# Editing a minibinder against a calmodulin-dependent protein kinase

The target is a calmodulin-dependent protein kinase from Gigaspora margarita.

Target sequence: MSEDDLRRDCNNQLTKQSDMNISLSDNVAKITAFNQIDLNNSDRIFWFGYCYEHGIDVEKDEHKAFDYYQQSANMNNSEGMYQVGHCYYLGIGVKMDKYKAFEYYQKSANEGNSNGIYKTAICYYFKIGVKEDYKKYKYWIEK

Starting binder: MTRAERGYAASVAFKFLVAATELPPDISDEDLERAARRFLRDYDPDMPPDLFEQVVPILVETVLA

Computed backbone of the complex, before any changes:
Amino acid sequence: MSEDDLRRDCNNQLTKQSDMNISLSDNVAKITAFNQIDLNNSDRIFWFGYCYEHGIDVEKDEHKAFDYYQQSANMNNSEGMYQVGHCYYLGIGVKMDKYKAFEYYQKSANEGNSNGIYKTAICYYFKIGVKEDYKKYKYWIEK
Amino acid sequence: MTRAERGYAASVAFKFLVAATELPPDISDEDLERAARRFLRDYDPDMPPDLFEQVVPILVETVLA
Repeated sequence: MSEDDLRRDCNNQLTKQSDMNISLSDNVAKITAFNQIDLNNSDRIFWFGYCYEHGIDVEKDEHKAFDYYQQSANMNNSEGMYQVGHCYYLGIGVKMDKYKAFEYYQKSANEGNSNGIYKTAICYYFKIGVKEDYKKYKYWIEK
Repeated sequence: MTRAERGYAASVAFKFLVAATELPPDISDEDLERAARRFLRDYDPDMPPDLFEQVVPILVETVLA
């Protein structure tokens, strides 16, 4: 995974954390050093989900996190698709459902998202929401 | 690690970097590793053991670097 993917996940808006943890300002600076990019609507909506999941500048609220991730996924944001799948996988803001987790991981993977690709492969290996299929595991894990 | 595994590890490392801002600023390296291991198990309970051991130091190095 490239530094661009780290940048995409981060979005340099973590100033709340830097105020509380000065010795970790280098971590915030590393996040910021990945270029600041104008976020499209689906990326901003994804970021709201992330903030609610982790309590960044807001009170943590997993149901709101899931709702924002779903909105982002509905706008064809591949990271949003991955995160919806992950919410179903762990029961974050929604009842755990491994079949829906696999469905969304696969959608994310089909859009080329590395997290989706990895998790789709793992689902075929461990029968998570799908029948075990070693050929498909090898296809996705090596992609 | 495959390309997909490297990308996933980098993504998870960034999520740990964000979570790590809640840790004491003077946390020991040993306690940071324990935090990384706990974070990774909670985040991905189905990560294969060999990959898990490869990803833990990536999380730690991301915070320390």

All structures and binding outcomes here are computed predictions, not measurements.

## 1. D31E

The binder's Asp31, in helix 2, makes no lasting contact with the target. Once D31E is made, the predicted interaction is about as strong as before, and the starting design remains the current lead. The pose shifts, but the longer acid also finds no partner.

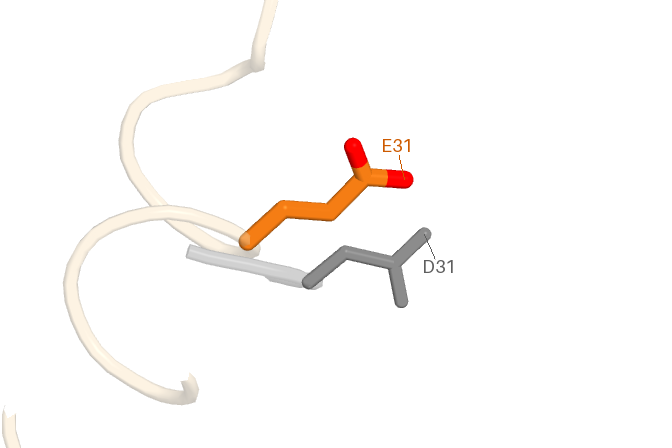
D31E, with the old side chain gray and the new one orange; target residues, blue in other close-ups, are too distant to draw. Throughout, dashed lines are the polar contacts of just the one model drawn; the text goes by what most predictions agree on, which may be fewer bonds.

## 2. R6Y

Binder Arg6, in helix 1, also lacks a steady partner. Put simply, R6Y is predicted to leave the binder sticking much as before, and it is not kept. Despite a shifted pose, the new ring stays unengaged.

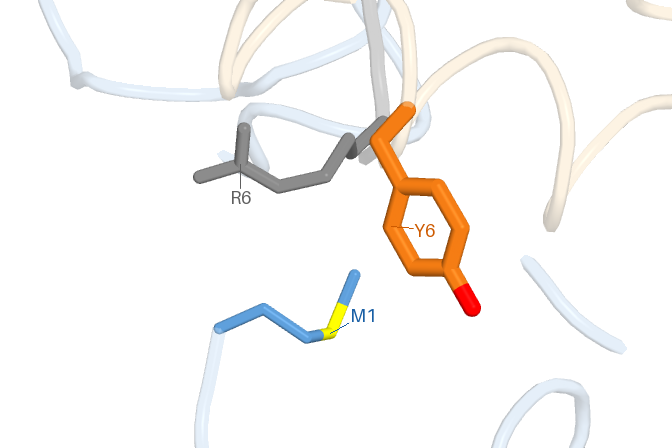
R6Y near target Met1.

## 3. A4D, P25A, Y43F and V63N

Binder Ala4, in helix 1, rests against target Ile117 and Tyr118. Binder Tyr43, in helix 2, hydrogen-bonds to target Tyr82 and meets target His86 through packing and a backbone hydrogen bond. The binder's Pro25 (loop) and Val63 (helix 3) have no steady contacts.

Judged against the current lead, this mutant's predicted hold is far looser. No reliable binding arrangement emerges. Burying a charge at position 4 or removing the hydroxyl at 43 could be responsible, but neither edit is isolated.

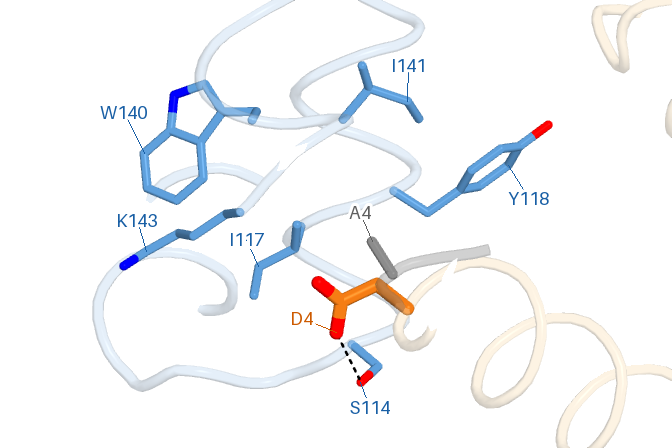
A4D among target Ser114, Ile117, Tyr118 and Ile141.

## 4. Y43P

This edit replaces the binder tyrosine that engages target Tyr82 and His86. Once Y43P is made, the modelled interaction is severely undermined. Proline only grazes target His86 and Lys119, the pose shifts, and binder Asp44 and Asp46 each lose a hydrogen bond to target Tyr89. New packing elsewhere does not compensate. Besides removing the aromatic ring, proline probably distorts the helix end and the following loop.

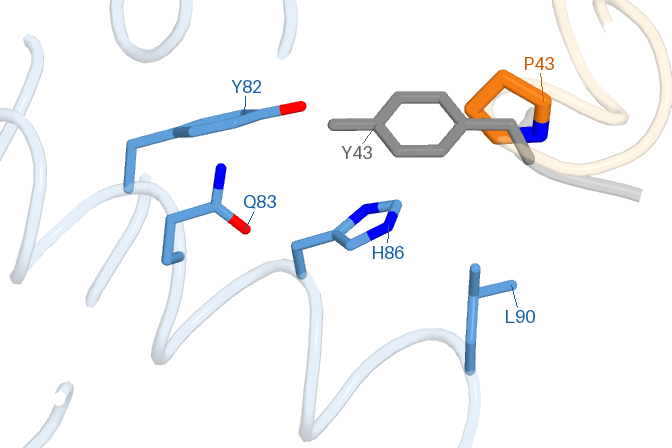
Y43P beside target Tyr82, Gln83, His86 and Leu90.

## 5. T21H

Binder Thr21, in helix 1, has no consistent target contact. Put simply, T21H is expected to leave binding about the same, so the current lead stands. The pose moves, but histidine gains no lasting partner.

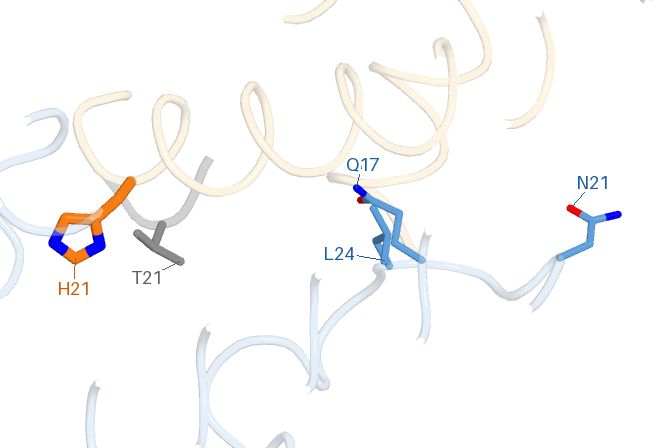
T21H near target Gln17, Asn21 and Leu24.

## 6. S11Y

Binder Ser11, in helix 1, hydrogen-bonds to target Asn115. Judged against the current lead, the S11Y mutant's predicted hold is firmer, and the edit is carried forward.

The tyrosine lies against target Tyr82 and Asn115 and hydrogen-bonds to target Gln83. In the shifted pose, binder Lys15 gains a hydrogen bond to target His54, and binder Pro48 meets target Phe126. Tyrosine likely fills space that serine leaves empty while still offering a hydroxyl.

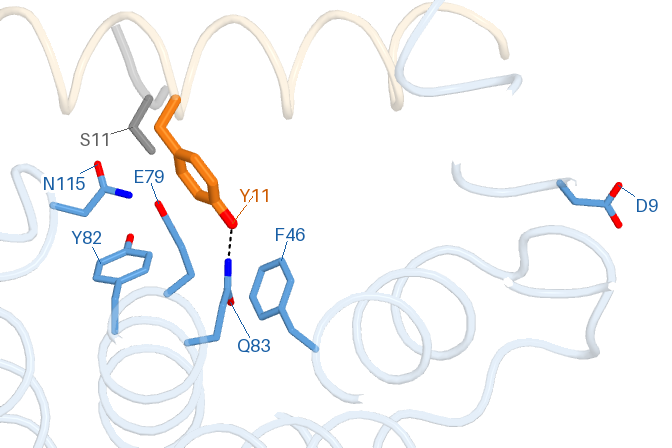
S11Y among target Tyr82, Gln83 and Asn115.

## 7. E5D, Y11Q, D46S and A65L

Binder Glu5, in helix 1, leans on target Tyr118 and Ile141, while binder Tyr11 makes the contacts just described. The binder's loop residue Asp46 hydrogen-bonds twice to target Tyr89 and touches target Ile128; its terminal Ala65 has no steady partner.

Once these edits are made, the predicted interaction is greatly weakened. The binder has no dependable placement. Three contacting side chains shrink together, a plausible cause, though their effects cannot be separated.

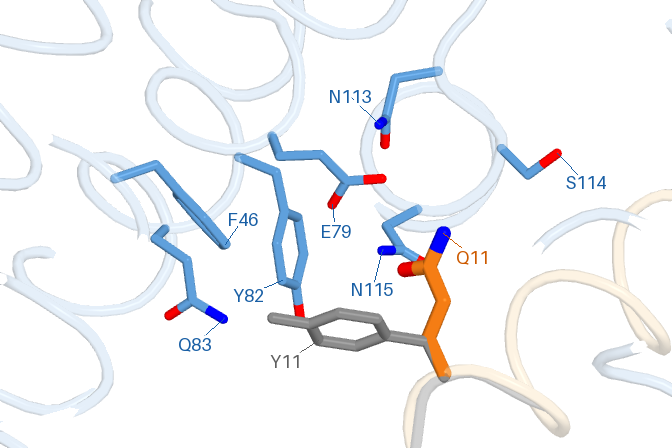
Y11Q, laid onto the earlier design's pose, near target Tyr82, Gln83 and Asn115.

## 8. K15Y

Binder Lys15, in helix 1, meets three target residues: Tyr50 by packing, Glu53 by a salt bridge and His54 by a hydrogen bond. Put simply, K15Y is predicted to make the binder stick less tightly.

Tyrosine touches all three and hydrogen-bonds to target Glu53 and Gln83. However, the salt bridge goes, the pose shifts, and the binder's loop loses packing against target Tyr89 and Phe126. The bulky ring may win local contacts at the expense of overall fit.

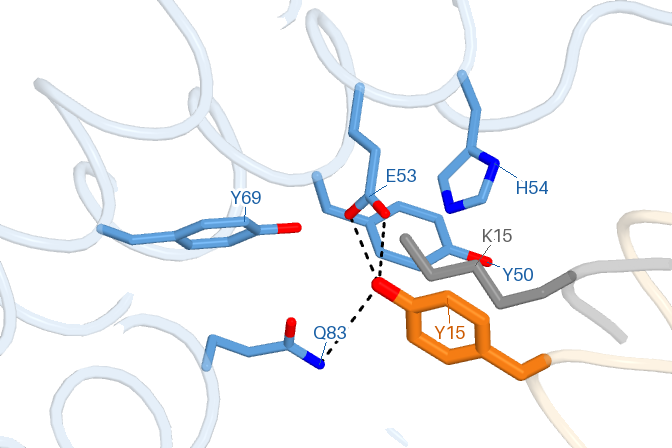
K15Y beside target Tyr50, Glu53, His54 and Gln83.

## 9. Y11I

Binder Tyr11 spans target Tyr82, Gln83 and Asn115. Judged against the current lead, the Y11I mutant's computed hold is much looser. Its position on the target becomes uncertain. Hydrophobic bulk alone seems insufficient: branched isoleucine lacks both the flat ring and the hydroxyl that even serine supplies.

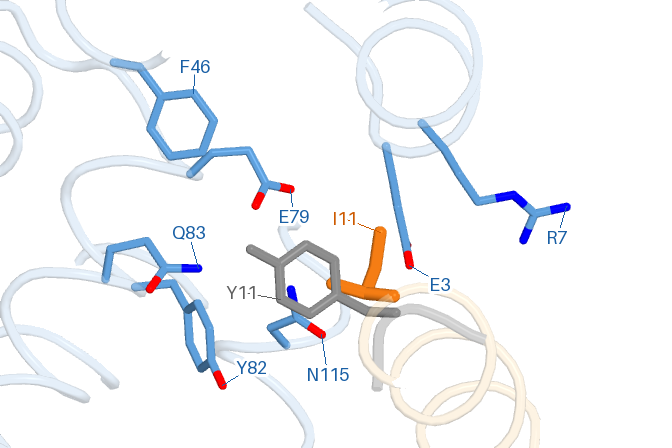
Y11I with target Phe46, Tyr82, Gln83 and Asn115.

## 10. Y43E

Binder Tyr43 still engages target Tyr82 and His86. Once Y43E is made, the predicted interaction is undermined. Glutamate hydrogen-bonds to target His86 but loses the packing there and the bond to target Tyr82. Binder Tyr8 and Lys15 also lose contacts. As with proline, the missing aromatic ring probably matters.

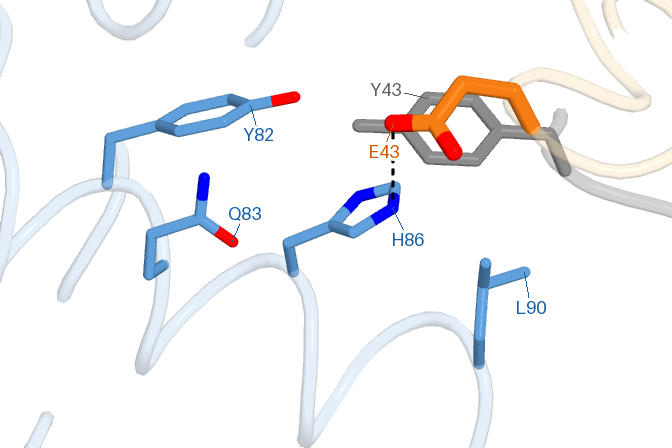
Y43E beside target Tyr82, Gln83, His86 and Leu90.

## 11. T21R, M47I, L51F and T62E

Binder Thr21 now brushes target Gln17, and the binder's loop residue Met47 brushes target Tyr118. In binder helix 3, Leu51 packs against that same tyrosine, while Thr62 has no steady contact. Put simply, these edits are predicted to make the binder stick more tightly, and all four enter the current lead.

Binder Arg21 lightly touches target His54 and Ile56. Binder Ile47 and Phe51 meet target Tyr118 much as their predecessors do, binder Glu62 stays free, and binder Tyr8 loses packing against target Tyr82. Aromatic pairing at position 51 may help, but the contacts do not clearly explain the gain, and no single edit can be credited.

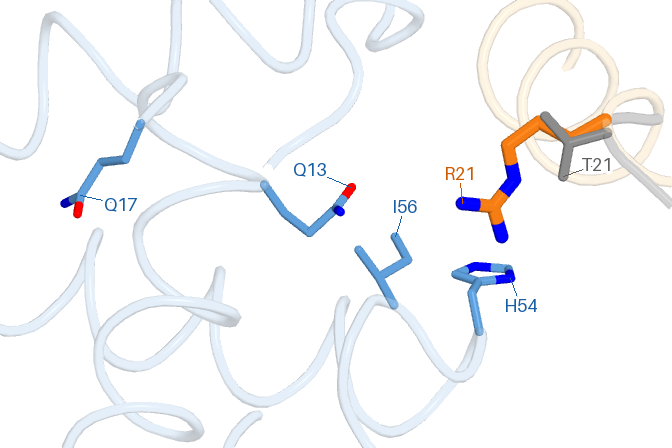
T21R near target Gln13, Gln17, His54 and Ile56.

## 12. K15W

Binder Lys15 still contacts target Tyr50, Glu53 and His54. Judged against the current lead, the K15W mutant's modelled hold is looser. Tryptophan lies against these residues and target Gln83, but forms neither the salt bridge nor a hydrogen bond. Again, a large ring seems ill suited here.

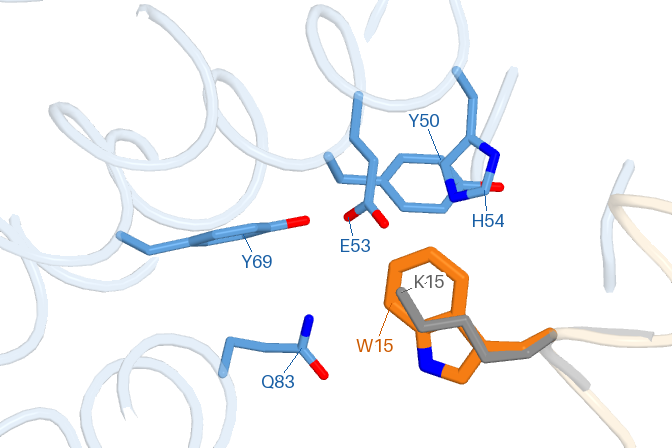
K15W beside target Tyr50, Glu53, His54 and Gln83.

## 13. A4F

The methyl group of binder Ala4 nestles against target Ile117 and Tyr118. Once A4F is made, the predicted interaction is drastically weakened. No convincing pose is found. Phenylalanine suits hydrophobic neighbours chemically, so lack of room is the likelier cause.

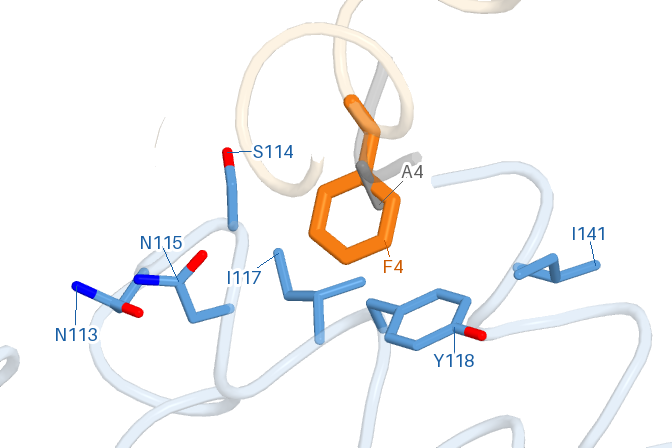
A4F, laid onto the earlier design's pose, among target Ile117, Tyr118 and Ile141.

## 14. D46W

Binder Asp46 hydrogen-bonds to target Tyr89 through both backbone and side chain, and touches target Ile128. Put simply, D46W is expected to make the binder stick far less tightly. Tryptophan keeps the backbone bond and the packing, and even reaches target Phe126, but the side-chain hydrogen bond disappears. Extra surface apparently cannot replace a well-placed carboxylate.

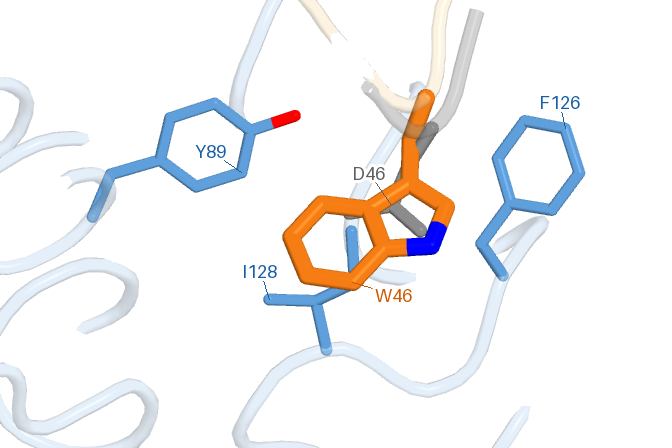
D46W beside target Tyr89, Phe126 and Ile128.

## 15. Y8F, K15L, D44W and P45L

In binder helix 1, Tyr8 rests on target Asn115, Tyr118 and Lys119, and binder Lys15 pairs with target Glu53. In the loop, binder Asp44 hydrogen-bonds to target Tyr89 and forms a salt bridge with target Lys119, while binder Pro45 sits against target Tyr89 and Leu90.

Judged against the current lead, this mutant's predicted hold is far looser. It cannot be placed with confidence. Losing both salt bridges is a plausible reason, although no individual edit can be blamed.

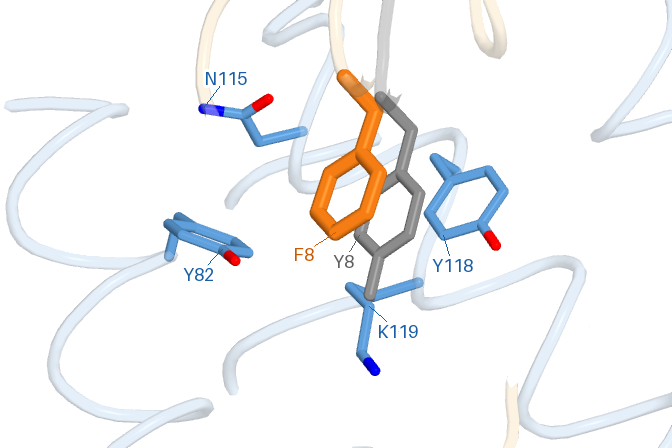
Y8F among target Tyr82, Asn115, Tyr118 and Lys119.

## 16. K15T

This edit replaces the binder lysine that contacts target Tyr50, Glu53 and His54. Once K15T is made, the predicted interaction is strengthened, and the edit is kept.

Threonine hydrogen-bonds to target Tyr50, and binder Val18 gains packing against target Ile56. The salt bridge is thus dispensable. A compact polar residue may let helix 1 settle in a way that tyrosine and tryptophan do not.

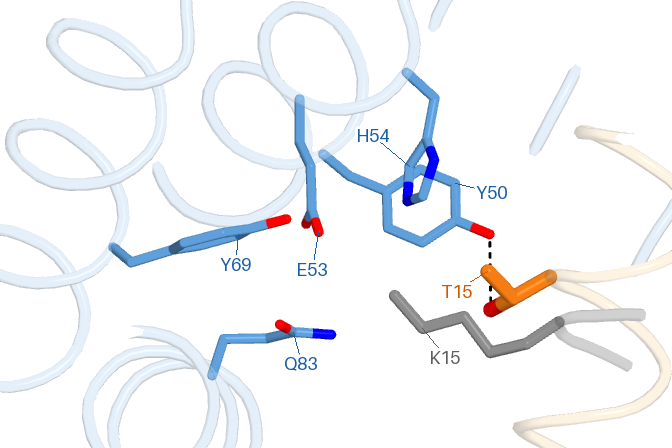
K15T beside target Tyr50, Glu53 and His54.

## The final design

The best design combines S11Y, K15T, T21R, M47I, L51F and T62E. It is predicted to bind far better than the starting binder, with a confidently modelled interface.

Final sequence: MTRAERGYAAYVAFTFLVAARELPPDISDEDLERAARRFLRDYDPDIPPDFFEQVVPILVEEVLA

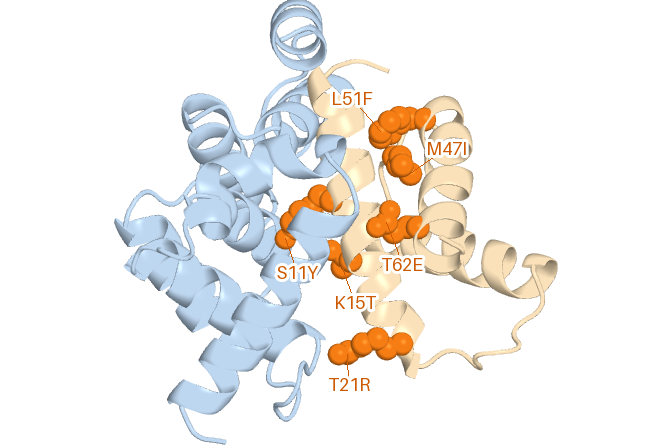
The final complex, with the target pale blue, the binder pale orange and side chains that differ from the start as orange spheres.

## What the target wants from a binder

Along binder helix 1, the predictions favor a small residue at position 4, a tyrosine at 11 to reach target Tyr82, Gln83 and Asn115, and a compact hydrogen-bonding residue at 15, facing target Tyr50. Binder Glu5, Tyr8 and Phe51 gather around target Tyr118, although none is tested alone.

From the end of binder helix 2 into the loop, they favor tyrosine at 43, against target Tyr82 and His86, and aspartate at 46, bonded to target Tyr89. Binder Asp44 and Pro45, edited only in combination, add a salt bridge and packing.

The edits to avoid in these models are large rings at binder positions 4, 15 and 46, isoleucine at 11, and proline or glutamate at 43. Single edits at positions without target contacts make little predicted difference.